A binder for this site on archaeal ribonuclease P protein component 4 faces a problem of mixed chemistry. Helices place leucine and phenylalanine beside acidic and basic side chains, and neighboring loops add exposed backbone groups. Covering nonpolar surface is generally favorable, but each polar group stripped of water needs a new partner.

The target sequence is: MRRRKDAQKARDLALQRMERLFSLAAAAAQELHPERSDRYVQIARQISTRTRVRMPRHLKRLFCKHCGGFLSPSSARVRLHDGVLTSTCLRCEKQTRRPYYAKKGANAR

The starting binder is a nanobody with this sequence: QLQLVESGGGLVQAGGSMRLSCAASRNFFMYMMGWHRQAPGKQRELVAKIDLWLAEYADSVKGRFTISRDNTKNTVYLQMNSLKVEDTAVYYCAAYDYRDGKEYWGQGTQVTVSS

The two are predicted to dock like this:
Amino acid sequence: MRRRKDAQKARDLALQRMERLFSLAAAAAQELHPERSDRYVQIARQISTRTRVRMPRHLKRLFCKHCGGFLSPSSARVRLHDGVLTSTCLRCEKQTRRPYYAKKGANAR
Amino acid sequence: QLQLVESGGGLVQAGGSMRLSCAASRNFFMYMMGWHRQAPGKQRELVAKIDLWLAEYADSVKGRFTISRDNTKNTVYLQMNSLKVEDTAVYYCAAYDYRDGKEYWGQGTQVTVSS
Repeated sequence: MRRRKDAQKARDLALQRMERLFSLAAAAAQELHPERSDRYVQIARQISTRTRVRMPRHLKRLFCKHCGGFLSPSSARVRLHDGVLTSTCLRCEKQTRRPYYAKKGANAR
Repeated sequence: QLQLVESGGGLVQAGGSMRLSCAASRNFFMYMMGWHRQAPGKQRELVAKIDLWLAEYADSVKGRFTISRDNTKNTVYLQMNSLKVEDTAVYYCAAYDYRDGKEYWGQGTQVTVSS
């Protein structure tokens, strides 16, 4: 009985930790500590793997899936064209493309 | 639930500058942040929005306004330069959750530009 509640709490905690680590990574990058920002991302990815909790999509766009570095204005170029978000990692020069869905009504209201 | 509080509004002379701040109650990486404004008798309109570091602006403010974010303080800014009487409005900070489209709004801050 308590094991099912404990498993759900562990999953929610893993997600919360991942989000907090990305907030710390962003702060570290802004404070000109890119090595610390990359380490926070590395820890978040290890949590995702160890707990088998999939990293949410809104966090996946904040690091390079090829080299694992945190993506910031100084470490990435981001372009939006025809509904496709293209991120170029300036460390490894590889690109990631994904659909970008700003709902067509984003400014309609 | 996300709470947003605007500050920095007030009275300014035309041609002047002003910076608005929007403090979020927690981190906002899961949100697209934006500034809207509503002048008396007019509909609320988008002024600027920022997603990651991609910023977009209404045509009426391009080159004069700059949206930015400080992730260490969970704060979004709107730097307003070369202000015009037409910029007079209540300015609202907004957040849009990418996952479900929910919107969160601040209380607004008055900006008055006098000639």

Numbering is sequential along each chain and follows no antibody scheme. All structures and binding outcomes here come from computation, and none has been measured.

The first step makes the substitution D51S in the binder's CDR2 loop, and predicted affinity decreases. Asp51 forms a salt bridge with target Arg61 and both touches and hydrogen-bonds to target Tyr100. The serine variant cannot be placed reliably, so the explanation is an inference: a short, neutral side chain cannot pair with arginine as a carboxylate does.

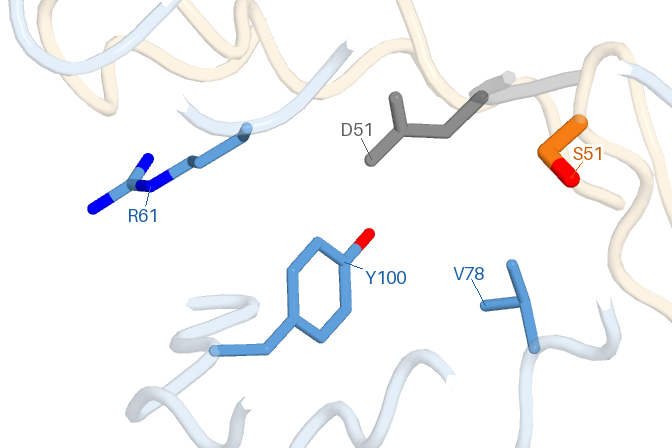
D51S near target Arg61, Val78 and Tyr100, with the old side chain gray, the new one orange and target residues blue. Throughout, dashed lines are the polar contacts of just the one model drawn; the text follows the consensus of the predictions, so the two can differ.

M30N, in CDR1, comes out behind the starting design in the prediction. Met30 rests against target Glu19 and His58, whereas the asparagine variant has no well-defined binding geometry. Its amide may be costly to bury without a suitable hydrogen-bond partner.

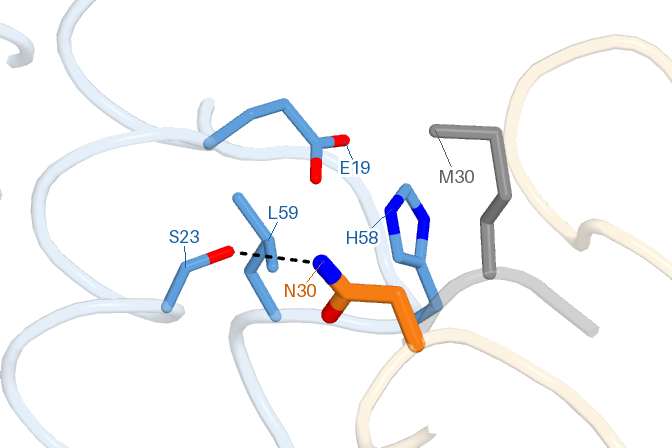
M30N with target Glu19, Ser23, His58 and Leu59.

With L52E in CDR2, predicted affinity is essentially unchanged. Leu52 lies against target Arg61 and Leu62. Glutamate keeps the Leu62 contact and forms a salt bridge to Arg61, but binder Asp51 loses its own bridge to that arginine. One ion pair appears simply to replace another, and the starting design stays.

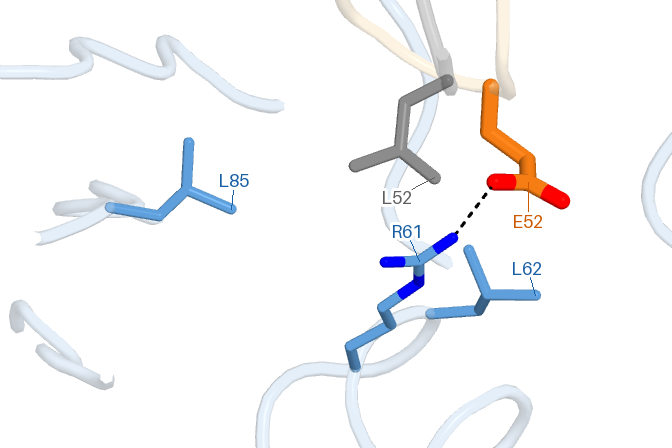
L52E beside target Arg61, Leu62 and Leu85.

Combining D51F with the CDR3 substitution Y98K is predicted to destabilize the complex. Both original residues contact target Arg61, and the variant's placement is uncertain. Removing a negative charge and adding a positive one near arginine is plausibly unfavorable, although the two effects cannot be separated.

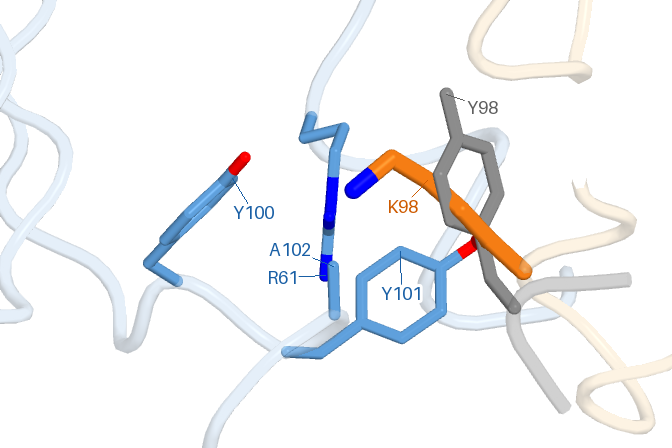
Y98K with target Arg61, Tyr100, Tyr101 and Ala102.

The next step, E103D in CDR3, is expected to enhance affinity. Glu103 has no persistent contact with the target, while Asp103 touches target Gly105 and hydrogen-bonds to the backbone of Ala106. Aspartate carries the same charge with one less methylene, which may position it better against this loop. Elsewhere, binder Phe29, Tyr98 and Arg99 gain contacts with target Phe70, His58 and Glu19, respectively. This becomes the best design so far.

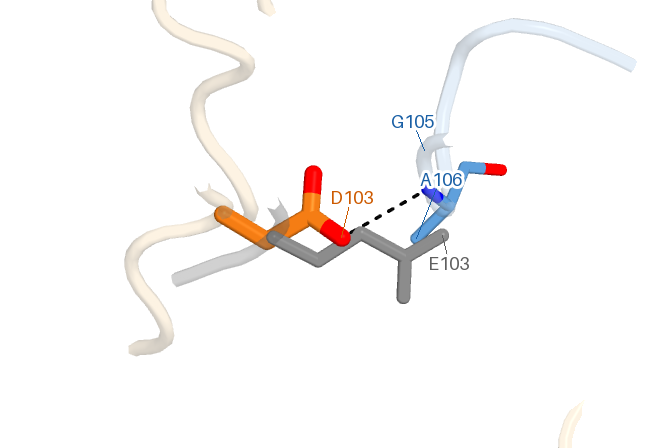
E103D beside target Gly105 and Ala106.

Adding M32L in CDR1 and L54I in CDR2 leaves the prediction about level. Leu32 keeps methionine's contact and backbone hydrogen bond with target Asn107, and Ile54 adds target Leu80 to the existing Val78 contact. However, binder Asn27 loses touch with target Ser23, and binder Asp70 loses its hydrogen bond to target Gln30. Gains and losses may cancel, and neither substitution is kept.

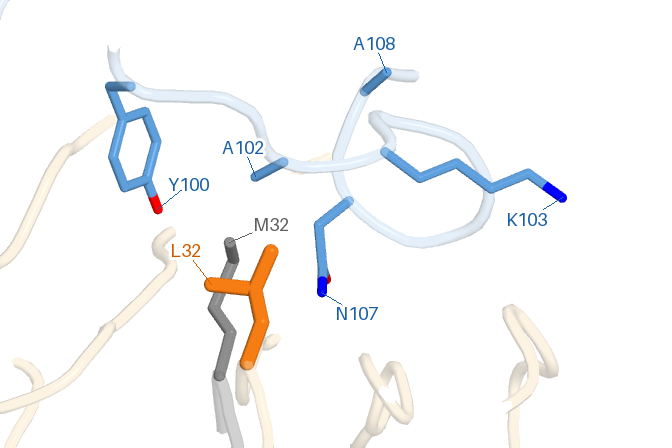
M32L among target Tyr100, Ala102, Lys103, Asn107 and Ala108.

When D51S is paired with A94L in CDR3, predicted affinity decreases sharply. No dependable complex emerges. Besides removing the carboxylate that engages target Arg61 and Tyr100, this step enlarges a residue that shares a backbone hydrogen bond with target Asn107. Leucine may crowd that approach, but its effect is not isolated.

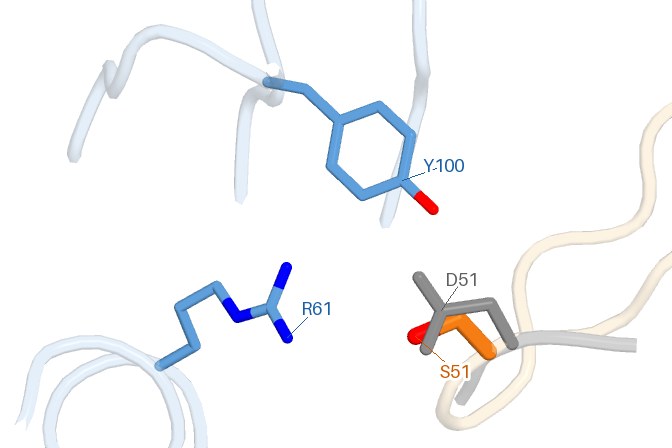
D51S with target Arg61 and Tyr100.

M30G makes no appreciable difference to predicted affinity. In the best design so far, Met30 touches target Glu19 and Leu59. With glycine, the binder shifts and forms a backbone hydrogen bond to target Arg61. Binder Tyr31 reaches target His58, and binder Met32 and Lys49 reach target Tyr100, but Met32 lets go of target Asn107. The exchange seems even, and methionine stays.

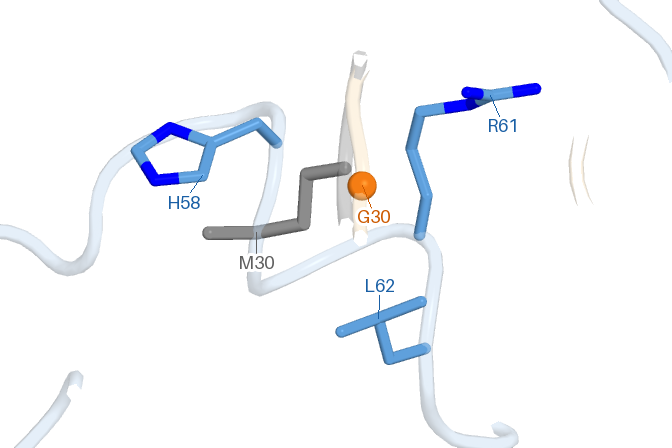
M30G near target His58, Arg61 and Leu62, with the old binder laid onto the new pose.

The CDR2 substitution K49Y is expected to reduce affinity. Lys49 donates a hydrogen bond to the backbone of target Asn107. The variant's binding mode is unresolved, but a rigid ring probably cannot place its hydroxyl where flexible lysine places its amine.

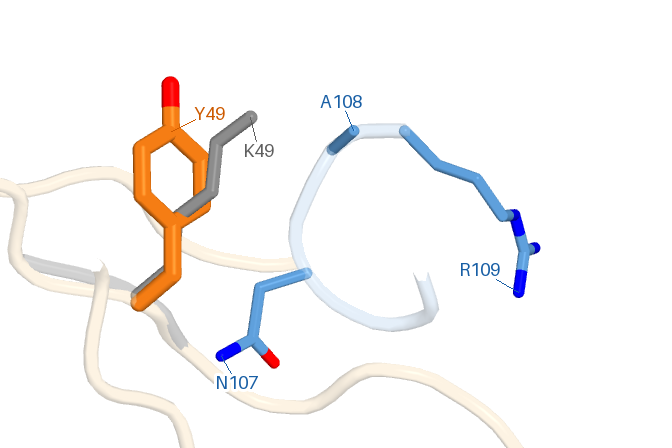
K49Y laid onto the earlier design's pose, near target Asn107, Ala108 and Arg109.

Together, D51Q and W53M in CDR2 come out far behind in the prediction. Glutamine lacks the charge that pairs with target Arg61, and methionine lacks the broad ring that covers target Leu71, Ser72, Pro73, Ala76 and Val78. Either loss could explain why the variant finds no convincing fit.

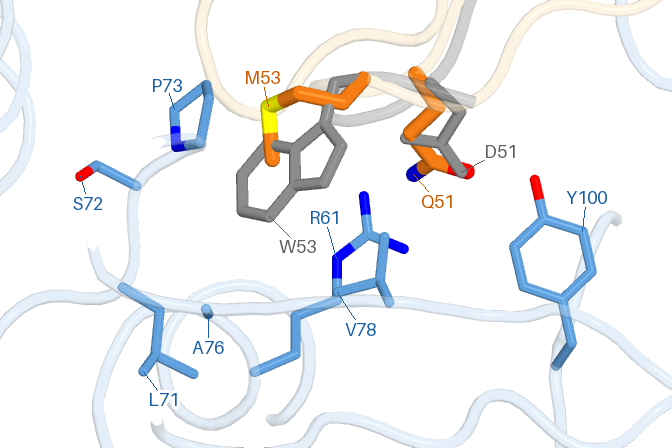
W53M and D51Q laid onto the earlier design's pose, with target residues including Arg61, Pro73, Val78 and Tyr100.

L52A in CDR2, combined with D97S in CDR3, is predicted to stabilize the complex greatly. Where leucine touches target Arg61 and Leu62, Ala52 only grazes Leu62, and neither residue at binder position 97 makes a lasting contact. Binder Phe29 trades target Phe70 for Phe22 and Ser23, binder Met32 gains target Ala102, and binder Trp53 loses target Leu71. These contacts do not readily explain so large a gain, and neither substitution can be credited alone. Both are carried forward with E103D.

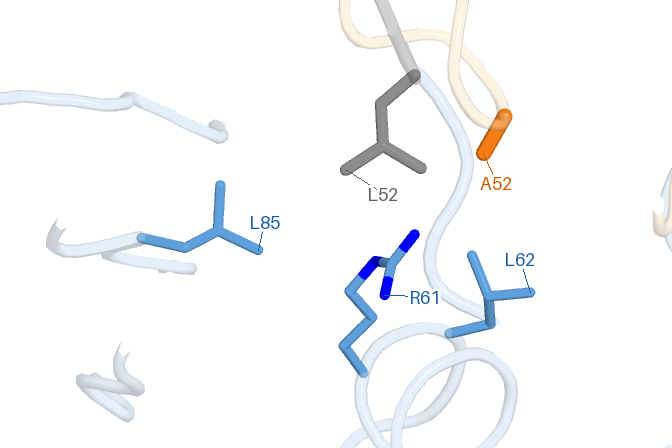
L52A beside target Arg61, Leu62 and Leu85.

On this background, F29H in CDR1 causes a large decrease in predicted affinity. Phe29 sits in a mostly nonpolar patch formed by target Phe22, Ser23, Ala26 and Leu62. Histidine's smaller, more polar ring probably suits that patch poorly, though the variant cannot be positioned with confidence.

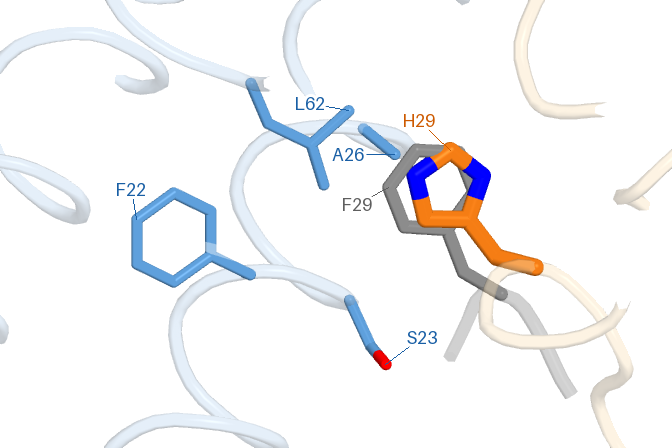
F29H among target Phe22, Ser23, Ala26 and Leu62.

R99Y, in CDR3, is expected to reduce affinity substantially. Arg99 lies along target Gln16 and Glu19 and forms a salt bridge with the latter. Tyrosine touches both but offers no charge, a likely disadvantage beside an acidic residue. Binder Met32 and His36 also lose contacts with target Asn107 and Ala106, respectively.

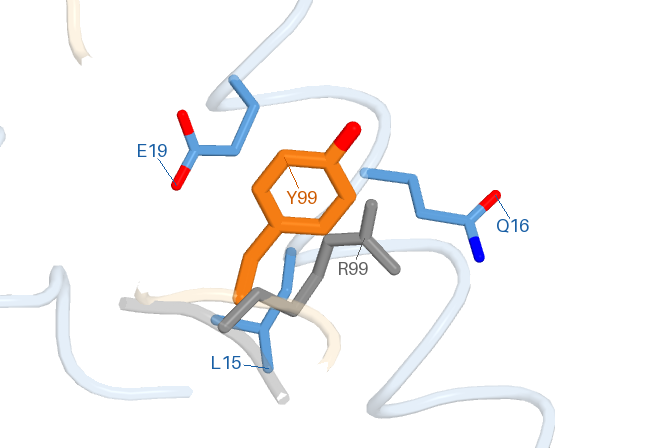
R99Y with target Leu15, Gln16 and Glu19.

At the same position, R99K comes out roughly even in the prediction. Lysine only brushes target Gln16 and Glu19, so a direct salt bridge seems dispensable. The contrast with tyrosine suggests that positive charge, flexibility or both matter more than close contact. Arginine is retained.

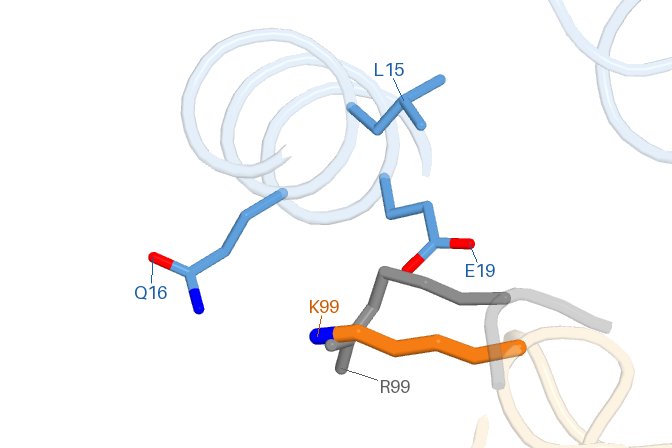
R99K with target Leu15, Gln16 and Glu19.

M30G, now made alongside Ala52, Ser97 and Asp103, comes out ahead in the prediction. Glycine gives up methionine's contacts with target Glu19 and Leu59 and lightly touches Ser23 and His58. Its neighbor Phe29 gains a backbone hydrogen bond to target Ser23 and regains target Phe70, while binder Asn27 exchanges a hydrogen bond to Ser23 for simple contact. Glycine may let CDR1 settle more closely, although its earlier neutral result suggests that this depends on the surrounding sequence. The substitution is kept.

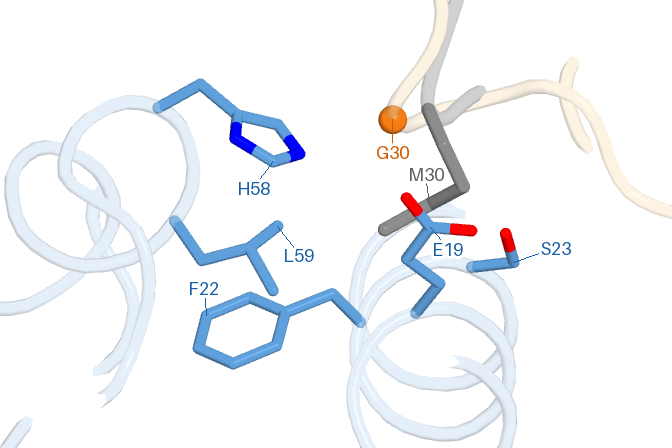
M30G among target Glu19, Phe22, Ser23, His58 and Leu59.

Predicted affinity decreases with Y96W in CDR3. Both rings rest on target Lys104 and Gly105, so the larger one finds no new partner. Binder Trp53 gains target Leu62, but binder Phe29 loses its hydrogen bond to target Ser23 and its Phe70 contact, and binder Arg99 loses target Leu15. The extra bulk may disturb the fit at a distance.

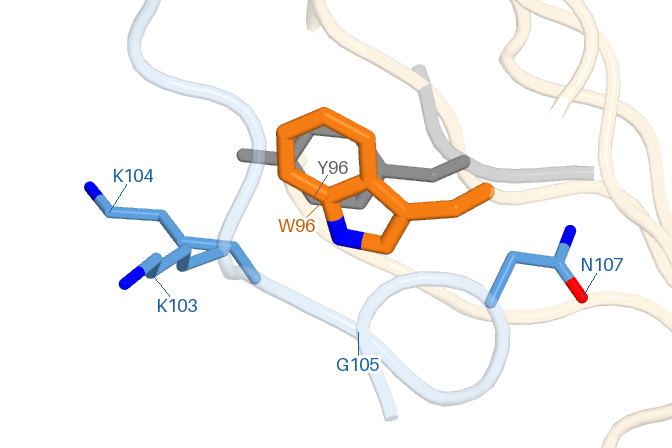
Y96W beside target Lys103, Lys104, Gly105 and Asn107.

In the Gly30 design, R99Y is predicted to destabilize the complex severely. Here Arg99 forms salt bridges with target Asp12 and Glu19 and also lies against Leu15 and Gln16. The tyrosine variant yields no reliable arrangement, again suggesting that a neutral ring is a poor match for this acidic helix face.

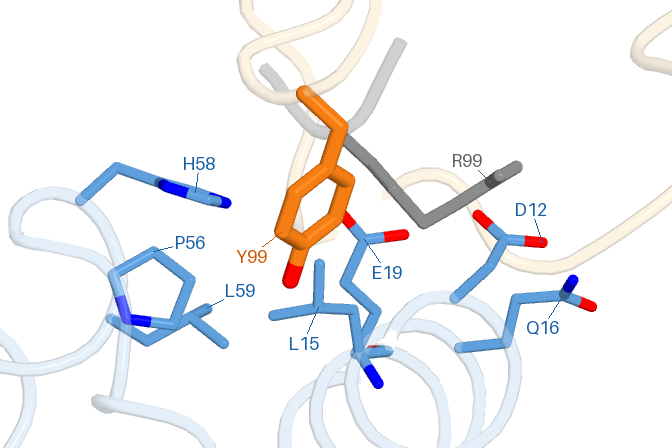
R99Y laid onto the earlier design's pose, with target residues including Asp12, Leu15, Gln16 and Glu19.

The best design overall carries M30G, L52A, D97S and E103D. It comes out far ahead of the start in the prediction and has a confidently modeled interface. Its sequence is: QLQLVESGGGLVQAGGSMRLSCAASRNFFGYMMGWHRQAPGKQRELVAKIDAWLAEYADSVKGRFTISRDNTKNTVYLQMNSLKVEDTAVYYCAAYSYRDGKDYWGQGTQVTVSS

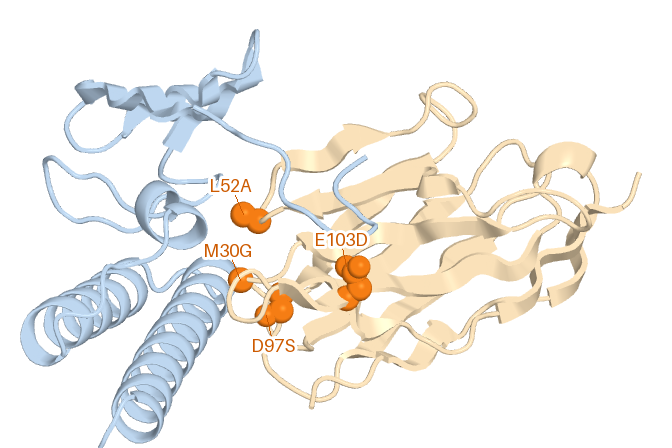
The whole final complex, with the target pale blue, the binder pale orange and side chains that differ from the start as orange spheres.

For this target, the predictions favor a nonpolar ring at binder position 29 against target Phe22, Ala26 and Leu62, an aspartate at 51 for target Arg61 and Tyr100, and a flexible, positive side chain at 99 facing target Asp12 and Glu19. The target loop from Lys104 to Asn107 is well served by binder Lys49, Tyr96 and the short carboxylate of Asp103. Binder Trp53 and Ala94 seem worth preserving, although each is changed only together with Asp51.

Small residues are favored at binder positions 52 and 97 as a pair, and glycine at 30 once that pair is present. The predictions argue against neutralizing position 51, placing histidine at 29 or asparagine at 30, enlarging the ring at 96, and replacing the basic residues at 49 or 99 with tyrosine.